The target is a phage gp6-like head-tail connector protein from Staphylococcus pseudintermedius: MLTLELEDVKNRLRIDHDFDDAEIKGLIQASEQEIQGAVSGYKKADAFYEDNALYRLAVVNQVGHHYESRATTSQFVKHDVAPSSLALIQSLRGAYALWKSDASNTE

The starting binder is a nanobody, numbered sequentially along its chain: QVQLQESGGGLVQPGGSLRLSCAASGFTISSATLRWYRQAPGEEREFVAFILPGNDITNYADSVKGRFTISRDNGKNTLYLQMNSLKPEDTAVYFCVASRPGYGDSWGQGTQVTVSS

Modelled complex:
Amino acid sequence: MLTLELEDVKNRLRIDHDFDDAEIKGLIQASEQEIQGAVSGYKKADAFYEDNALYRLAVVNQVGHHYESRATTSQFVKHDVAPSSLALIQSLRGAYALWKSDASNTE
Amino acid sequence: QVQLQESGGGLVQPGGSLRLSCAASGFTISSATLRWYRQAPGEEREFVAFILPGNDITNYADSVKGRFTISRDNGKNTLYLQMNSLKPEDTAVYFCVASRPGYGDSWGQGTQVTVSS
């Protein structure tokens, strides 16, 4: 389930170096796992996520959340899901419920 | 004072195993992204693995995937790296790193792992 390219993620996050490429690839995979876990749980839903712009946005935001936790600023920040990702997750949950309830998927 | 102290390094034969520990003091690891990096002589530091806070999702560099396992014990405030099926190319100084939101990265001093026949 490959929905995001490293360079696309780097461009969206305005990362213009290669120092963290291996880690960012890992963060993409981990963030996809986090978002899918929150939306569809352990169910296979590859077709729902395929070419899903809302999902892509949620994953990119989550990668940015994890990557920005490395910043040197002295602020308290929540460690779970970024606030913008929470809204996207709720929207994705609603869309997933409709997609899952389609007669072609259940019967 | 925020400190990370690695231990458990040493000399091991190819195919052997080691378990590295990283004891944290001055902060609680439960809210931090925890990582292992390594650096071989004359090389740049290389990402090895991370474990995310909260959900404990992990990821590994391709070169160690399936052989190394990152884990943590929040009760002991300690990060671990279990290294199995060690190869000579795993020889490096291993660093633990904690990334706390708003505080940036904190690095340990490193522990030497040498894999040699």
């Amino acid at each position: 389930m490959l929905t995001l390219e490293l360079e696309d993620v780097k461009n969206r996050l305005r990362i213009d170096h290669d120092f963290d490429d291996a880690e960012i690839k890992g963060l993409i995979q981990a963030s996809e796992q986090e978002i899918q876990g929150a939306v569809s749980g352990y169910k296979k839903a590859d077709a729902f996520y395929e070419d899903n712009a809302l999902y892509r946005l949620a994953v990119v935001n989550q990668v940015g959340h994890h990557y920005e936790s490395r910043a040197t600023t002295s602020q308290f920040v929540k460690h779970d899901v970024a606030p913008s990702s929470l809204a996207l997750i709720q929207s994705l949950r609603g869309a997933y419920a409709l997609w899952k309830s389609d007669a072609s998927n259940t019967e | 004072q925020v400190q990370l102290q690695e231990s458990g390094g040493g000399l091991v034969q190819p195919g052997g195993s080691l378990r590295l520990s990283c004891a944290a003091s001055g902060f609680t690891i439960s809210s931090a992204t925890l990582r292992w990096y390594r650096q071989a002589p004359g090389e740049e530091r290389e990402f090895v693995a991370f474990i995310l806070p909260g959900n404990d999702i992990t990821n590994y560099a391709d070169s160690v995937k399936g052989r190394f396992t990152i884990s943590r014990d929040n009760g002991k405030n300690t990060l671990y790296l279990q290294m199995n099926s060690l190869k000579p190319e795993d020889t490096a100084v291993y660093f633990c790193v904690a990334s706390r939101p708003g505080y940036g990265d904190s690095w340990g001093q490193g522990t030497q792992v040498t894999v040699s026949s």

The site is a helical face of the target running from Ala22 to Glu34, with His66 and Arg70 alongside. The binder's CDR2 lies over target Gly26, Leu27 and Ala30, its Arg35 and Tyr37 engage target Glu23, and CDR3 reaches target Arg70 and Ala71. Every structure here is predicted, and every verdict on binding is computed from those structures, not measured.

Trial 1 combines Phe50Leu, Asn59Gly and Tyr103Leu. Phe50 packs against target Glu23, Gly26, Leu27 and Ala30, Asn59 hydrogen-bonds to target Gln29, and Tyr103 grazes the target. The calculation has no real preference, so the starting binder remains the working design. Leu50 covers less, and binder Asn55 loses its bond to target Glu34, but new backbone bonds to target Gln29 and Gln33 may compensate.

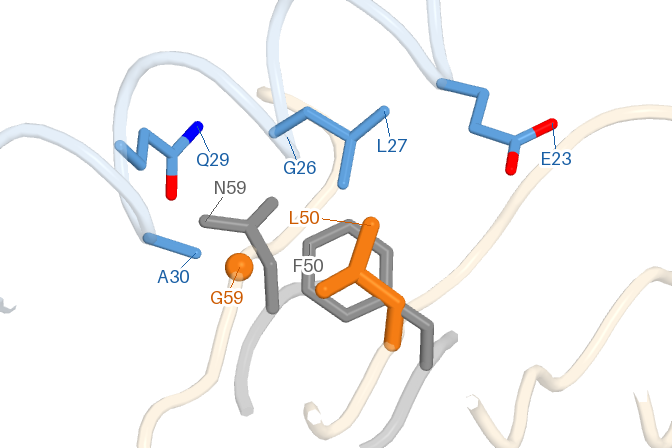
Phe50Leu and Asn59Gly near target Gly26, Leu27 and Gln29, with old side chains gray, new ones orange and target residues blue. In every panel, a dashed line is a polar contact in that particular model; the text follows the consensus of the predictions, so the two can differ.

Trial 2 pairs Leu52Tyr with Asp105Leu, replacing residues that rest on target His66 and Arg70 respectively. The model rates the pair far less likely to bind. No reliable pose emerges; removing an acid beside the target's arginine is one possible cause.

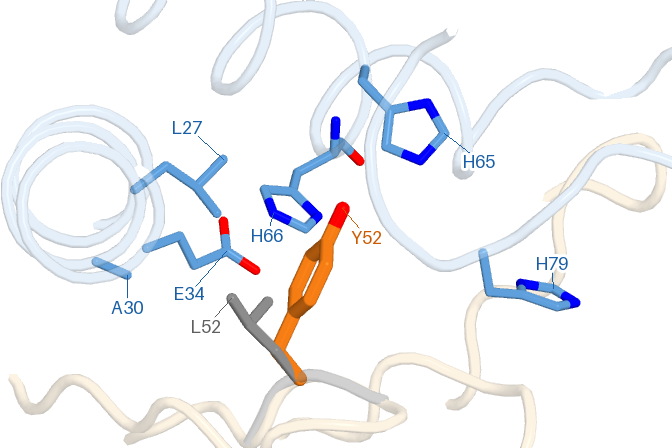
Leu52Tyr, overlaid on the earlier pose, near target Leu27, Ala30 and His66.

Trial 3 tries Leu52Tyr with Phe50Leu, changing the contacts with target His66 and the Gly26 patch. Predicted binding is about level, and neither is kept. In a different pose, Tyr52 covers target Leu27, Ala30 and His66 while Leu50 loses steady contact. Tyrosine can therefore be accommodated, which casts suspicion on Asp105Leu in trial 2.

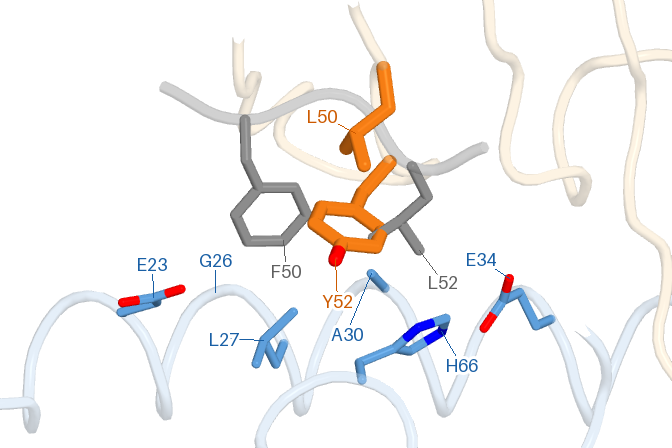
Leu52Tyr and Phe50Leu beside target Leu27, Ala30 and His66.

Trial 4 makes Arg35Lys, Asn59Gly and Ser99Arg. Arg35 forms a salt bridge with target Glu23 but crowds the like-charged target Arg70; Asn59 bonds to target Gln29, and Ser99 skims target Ser69 and Arg70. The calculation favors this set, which becomes the working design. Lys35 keeps the salt bridge without the close approach to Arg70, Arg99 hydrogen-bonds to the target's His66 backbone, and Gly59 makes no steady contact. Less repulsion and the new bond may both help.

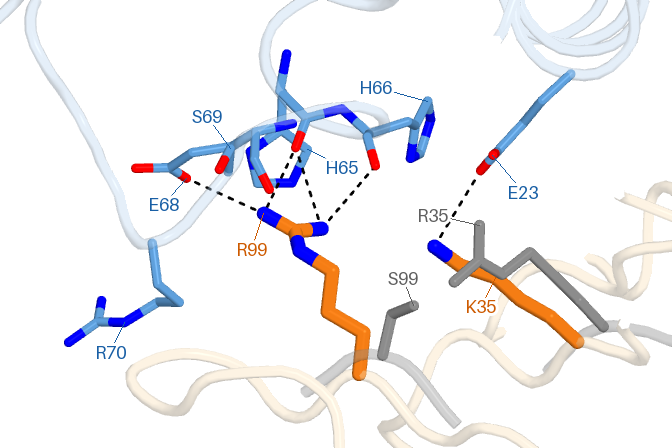
Ser99Arg and Arg35Lys with target Glu23, His66 and Arg70.

In trial 5, Arg99Leu removes that backbone bond, and Tyr103Lys changes a residue with no steady contact. The model sees little difference, and the working design stands. Leu99 packs against target Ser69 and Arg70, perhaps making up for the lost bond, while Lys103 finds no partner.

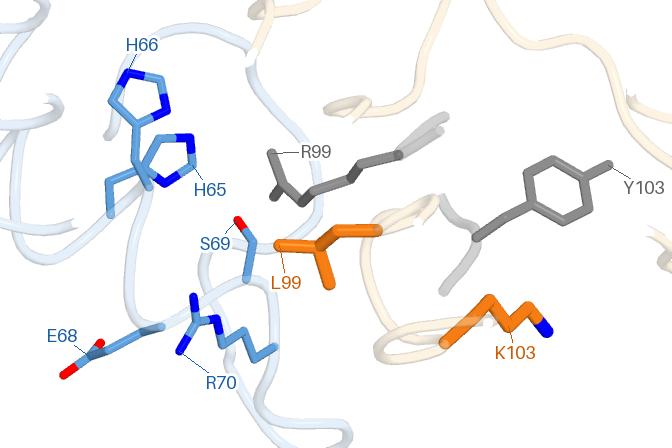
Arg99Leu and Tyr103Lys near target His66, Ser69 and Arg70.

Trial 6 repeats Arg99Leu with Phe50Gln, replacing the ring over target Gly26, Leu27 and Ala30. Predicted binding is much weaker, with no dependable pose. Since Leu99 was tolerated in trial 5, the likelier culprit is a polar amide on this nonpolar patch.

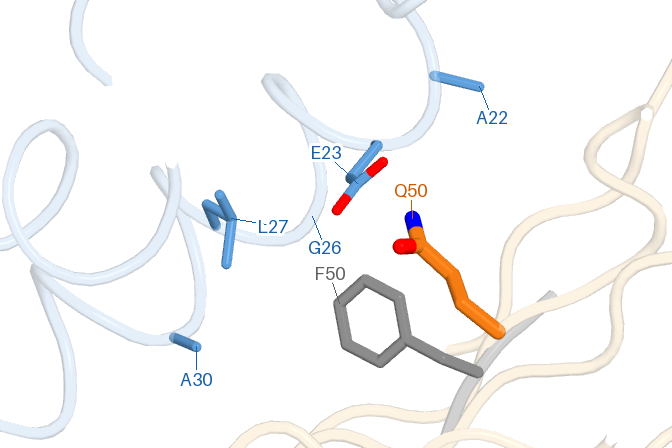
Phe50Gln facing target Gly26, Leu27 and Ala30.

Trial 7 introduces Thr33Met and Gly102Asp, at positions lacking steady target contact. This variant is predicted to bind more tightly, and both mutations are carried forward. Met33 reaches target Leu27, and Asp102 brushes target Arg70. Either added nonpolar packing or charge attraction could be responsible.

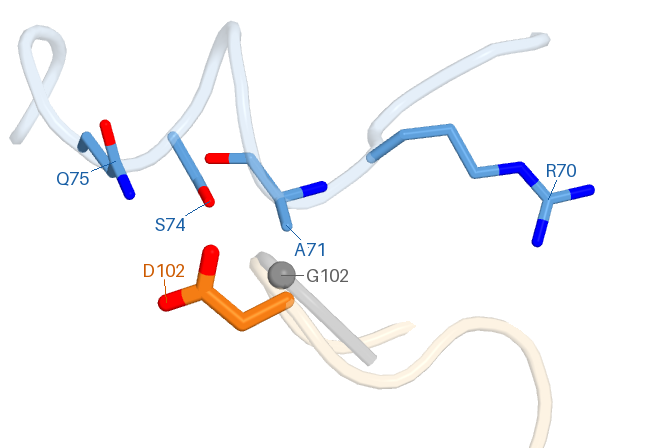
Gly102Asp near target Arg70 and Ala71, with the old binder overlaid on the new pose.

Trial 8 joins Phe50Leu to Ile57Pro. Phe50 covers target Gly26, Leu27 and Ala30, while Ile57 lies against target Ala30, Gln33 and Glu34. By the model, the result is more likely to bind, and it becomes the working design. The pose shifts: Pro57 keeps isoleucine's partners, Leu50 holds Gly26 and Leu27, and binder Phe47, Leu52 and Pro53 gain target Gly26, Ala30 and Asp80 respectively. Binder Asn55 loses its bond to target Glu34. The compact pair may let neighboring residues settle closer.

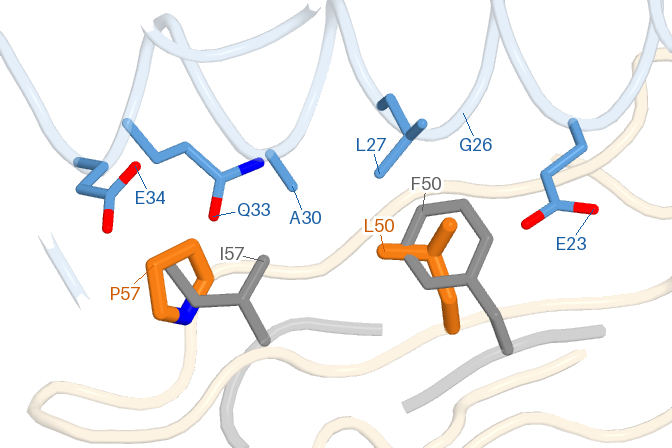
Phe50Leu and Ile57Pro along target Gly26, Leu27, Ala30 and Gln33.

Trial 9 tests Gly59Pro and Asp102Glu. Gly59 lightly touches target Gly26, Gln29 and Ala30, and Asp102 now grazes target Lys78. The calculation strongly disfavors the pair and yields no trustworthy pose. Glutamate preserves the charge, so proline distorting the strand beside the target helix seems the likelier cause.

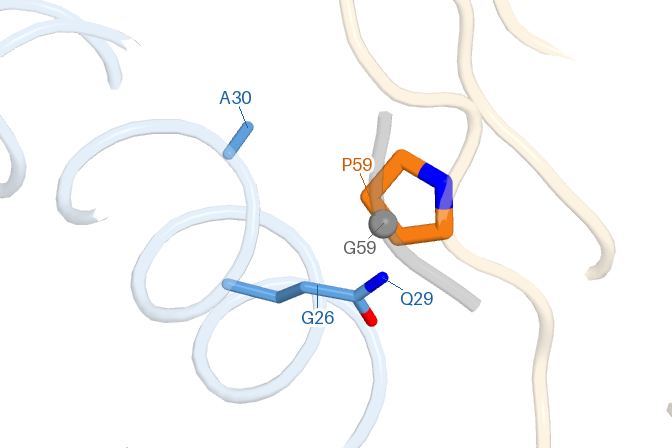
Gly59Pro opposite target Gly26, Gln29 and Ala30.

Trial 10 makes Leu50Phe, Pro57Thr and Arg99Phe. Leu50 and Pro57 sit on the target helix, and Arg99 now packs against target Ser69 and Arg70 and bonds to their backbone. Binding is predicted to weaken greatly. The binder docks differently, with Phe50 on target Gln29, Ala30 and Gln33, Phe99 on target Glu34 and Val81, and Thr57 disengaged. Disturbing both sides of the interface probably undoes the original fit.

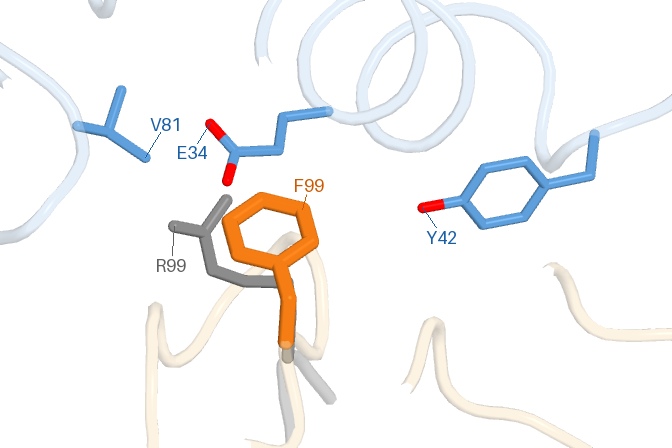
Arg99Phe by target Glu34 and Val81, with the old binder overlaid on the new pose.

Trial 11 brings Asp56Ile, Pro57Lys and Gly59Phe to CDR2, where Pro57 packs on target Ala30, Gln33 and Glu34 and the other two only skim that helix. This binder is far less likely to bind, by the model. No pose is reliable, though three larger side chains could plausibly crowd the helix.

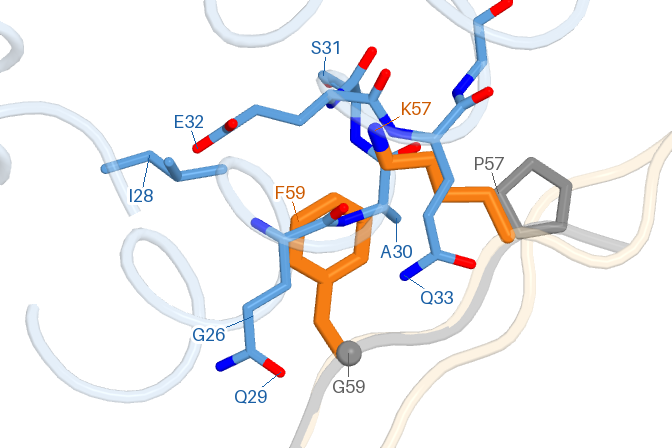
Pro57Lys and Gly59Phe, overlaid on the earlier pose, along target Gly26 to Glu34.

Trial 12 combines Met33Glu, Asp56His and Thr58Leu. Met33 now only brushes target Leu27, His66 and Ser69, Asp56 grazes target Gln33, and Thr58's backbone bonds to target Ala30 and Gln33. The calculation disfavors the set. Glu33 gains a hydrogen bond to His66 and His56 still grazes Gln33, but the Ala30 bond and binder Pro53's packing on target Asp80 disappear. Placing a charge near Leu27 may also be costly.

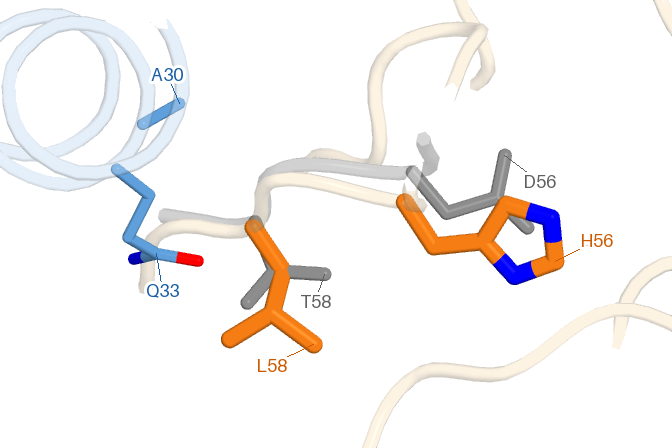
Thr58Leu and Asp56His beside target Ala30 and Gln33.

Trial 13 alters two of the same contacts with Met33Thr and Thr58Gln. Predicted binding hardly moves, so the working design is unchanged. Thr33 makes no steady contact, and Gln58 keeps only the bond to target Gln33. Neither the methionine nor the bond to target Ala30 appears indispensable.

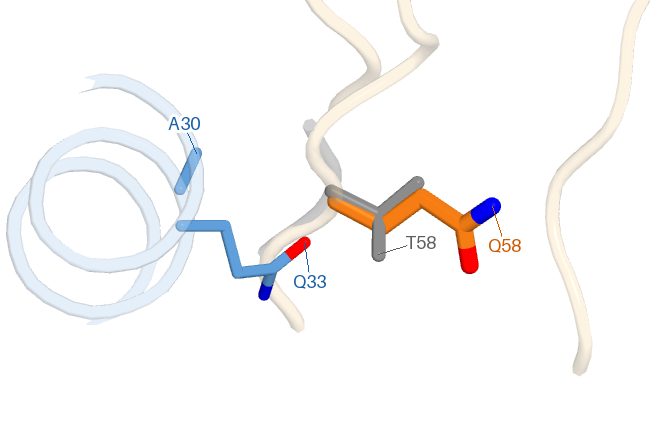
Thr58Gln beside target Ala30 and Gln33.

Trial 14 makes Leu52Val, Pro57Val and Gly104Asn. Leu52 spans target Ala30 and His66, Pro57 lies on the helix, and Gly104 has no steady contact. The model predicts weaker binding. Val57 keeps proline's partners and Asn104 finds none, but Val52 trades Ala30 for target Glu34. Contacts with target Asp80 and the Ala30 and Ser69 backbones are lost, suggesting a looser fit.

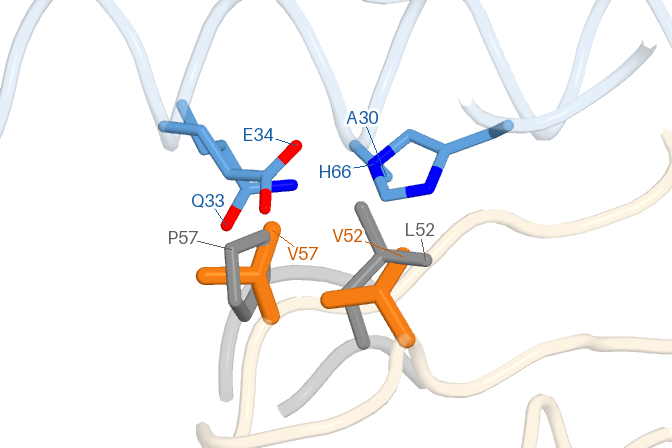
Pro57Val and Leu52Val near target Ala30, Glu34 and His66.

Trial 15 applies Pro57Met and Thr58Asn at the target's Ala30 and Gln33, plus Pro101Gln where the binder grazes target Lys78. The calculation rates it about equal, and it is not adopted. Met57 and Asn58 preserve their predecessors' contacts, and Gln101 brushes target Arg70, so proline's rigidity at 57 seems dispensable.

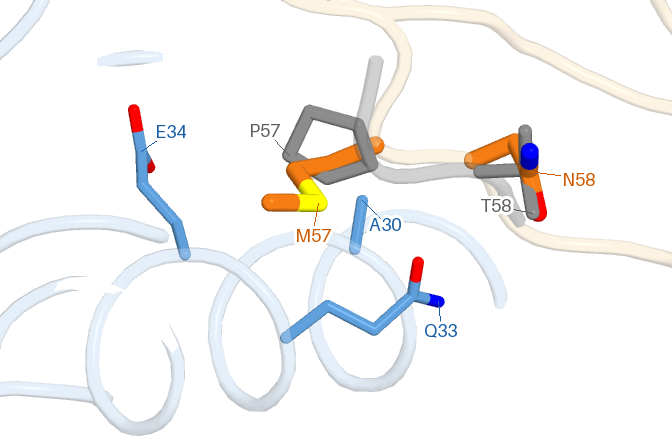
Pro57Met and Thr58Asn against target Ala30, Gln33 and Glu34.

Trial 16 pairs Pro53Arg, at the contact with target Asp80, with Pro57Thr on the helix. The model finds the pair less likely to bind. Arg53 forms a salt bridge with Asp80 and bonds to the target backbone from Val77 to His79. However, Thr57 loses target Glu34, and binder Thr58 loses its Ala30 bond. The new loop contacts apparently do not offset a poorer fit on the helix.

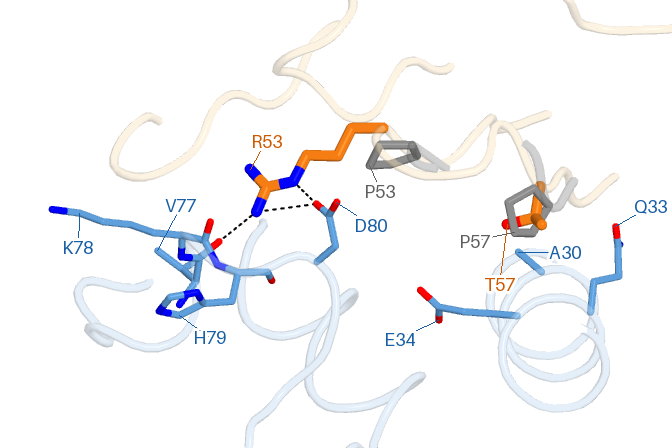
Pro57Thr and Pro53Arg with target Ala30, Gln33 and Val77 to Asp80.

Trial 17 tries Gly59Asn and Arg99Trp, replacing a light touch on the helix and the bonds to target Ser69 and Arg70. Much weaker binding is predicted, without a credible pose. Asn59 was accommodated in the starting binder, so the bulky tryptophan is the stronger suspect.

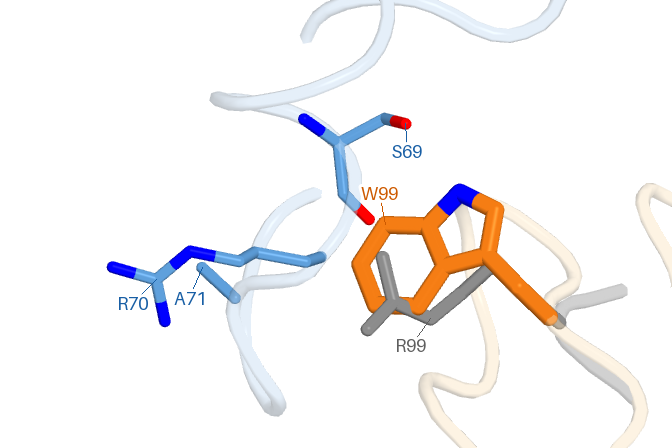
Arg99Trp, overlaid on the earlier pose, near target Ser69, Arg70 and Ala71.

Trial 18 makes Pro57Ile, against target Ala30, Gln33 and Glu34, and Arg99Phe, against target Ser69 and Arg70. The calculation heavily disfavors it. The pose shifts, and although Ile57 keeps all three partners, Phe99 has no steady contact and binder Thr58 loses its Ala30 bond. The ring seems unable to replace arginine's bonds or pack as leucine did.

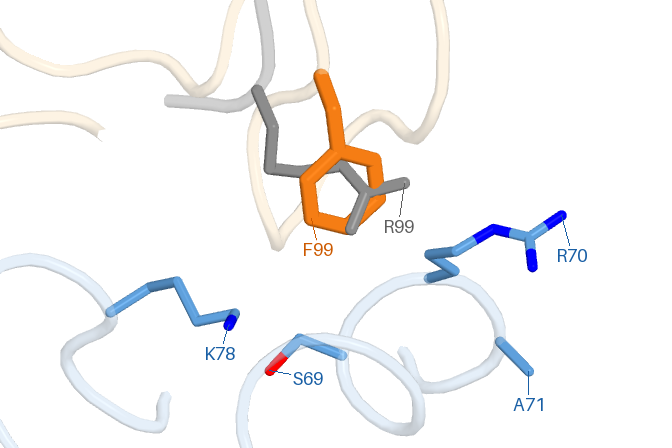
Arg99Phe near target Ser69, Arg70 and Lys78.

The best design overall comes from trial 8 and carries Thr33Met, Arg35Lys, Phe50Leu, Ile57Pro, Asn59Gly, Ser99Arg and Gly102Asp. It is predicted to bind far more tightly than the start, though its modelled interface is only moderately certain.

Its sequence is: QVQLQESGGGLVQPGGSLRLSCAASGFTISSAMLKWYRQAPGEEREFVALILPGNDPTGYADSVKGRFTISRDNGKNTLYLQMNSLKPEDTAVYFCVARRPDYGDSWGQGTQVTVSS

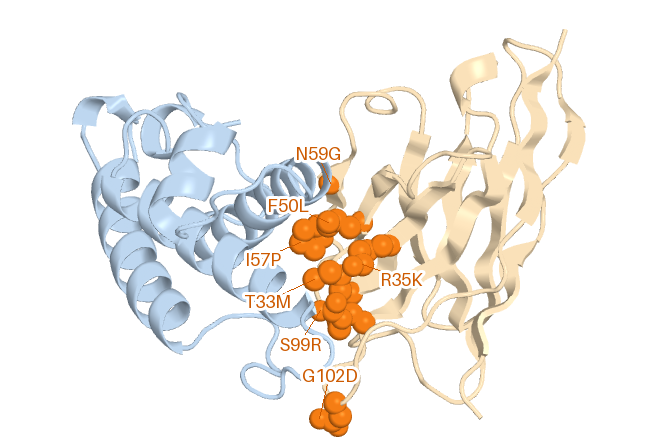
The final complex, with the target pale blue, the binder pale orange and side chains that differ from the start as orange spheres.

For this target, the predictions favor close, mostly nonpolar packing along the helix: binder Phe47 and Leu50 over target Gly26, Leu52 between target Ala30 and His66, and proline or methionine at 57. Glycine at 59 leaves room, while the backbone of binder 58 and 60 bonds to target Gln29, Ala30 and Gln33. Polar contacts surround this core, with binder Lys35 and Tyr37 on target Glu23, Asp62 on target Lys25, and Arg99 on the target's Ser69 and Arg70 backbone.

The calculation disfavors variants with an aromatic at 99, glutamine at 50, threonine or lysine at 57, proline or phenylalanine at 59, or leucine replacing Asp105. Each came with other mutations, so these are cautions rather than isolated effects.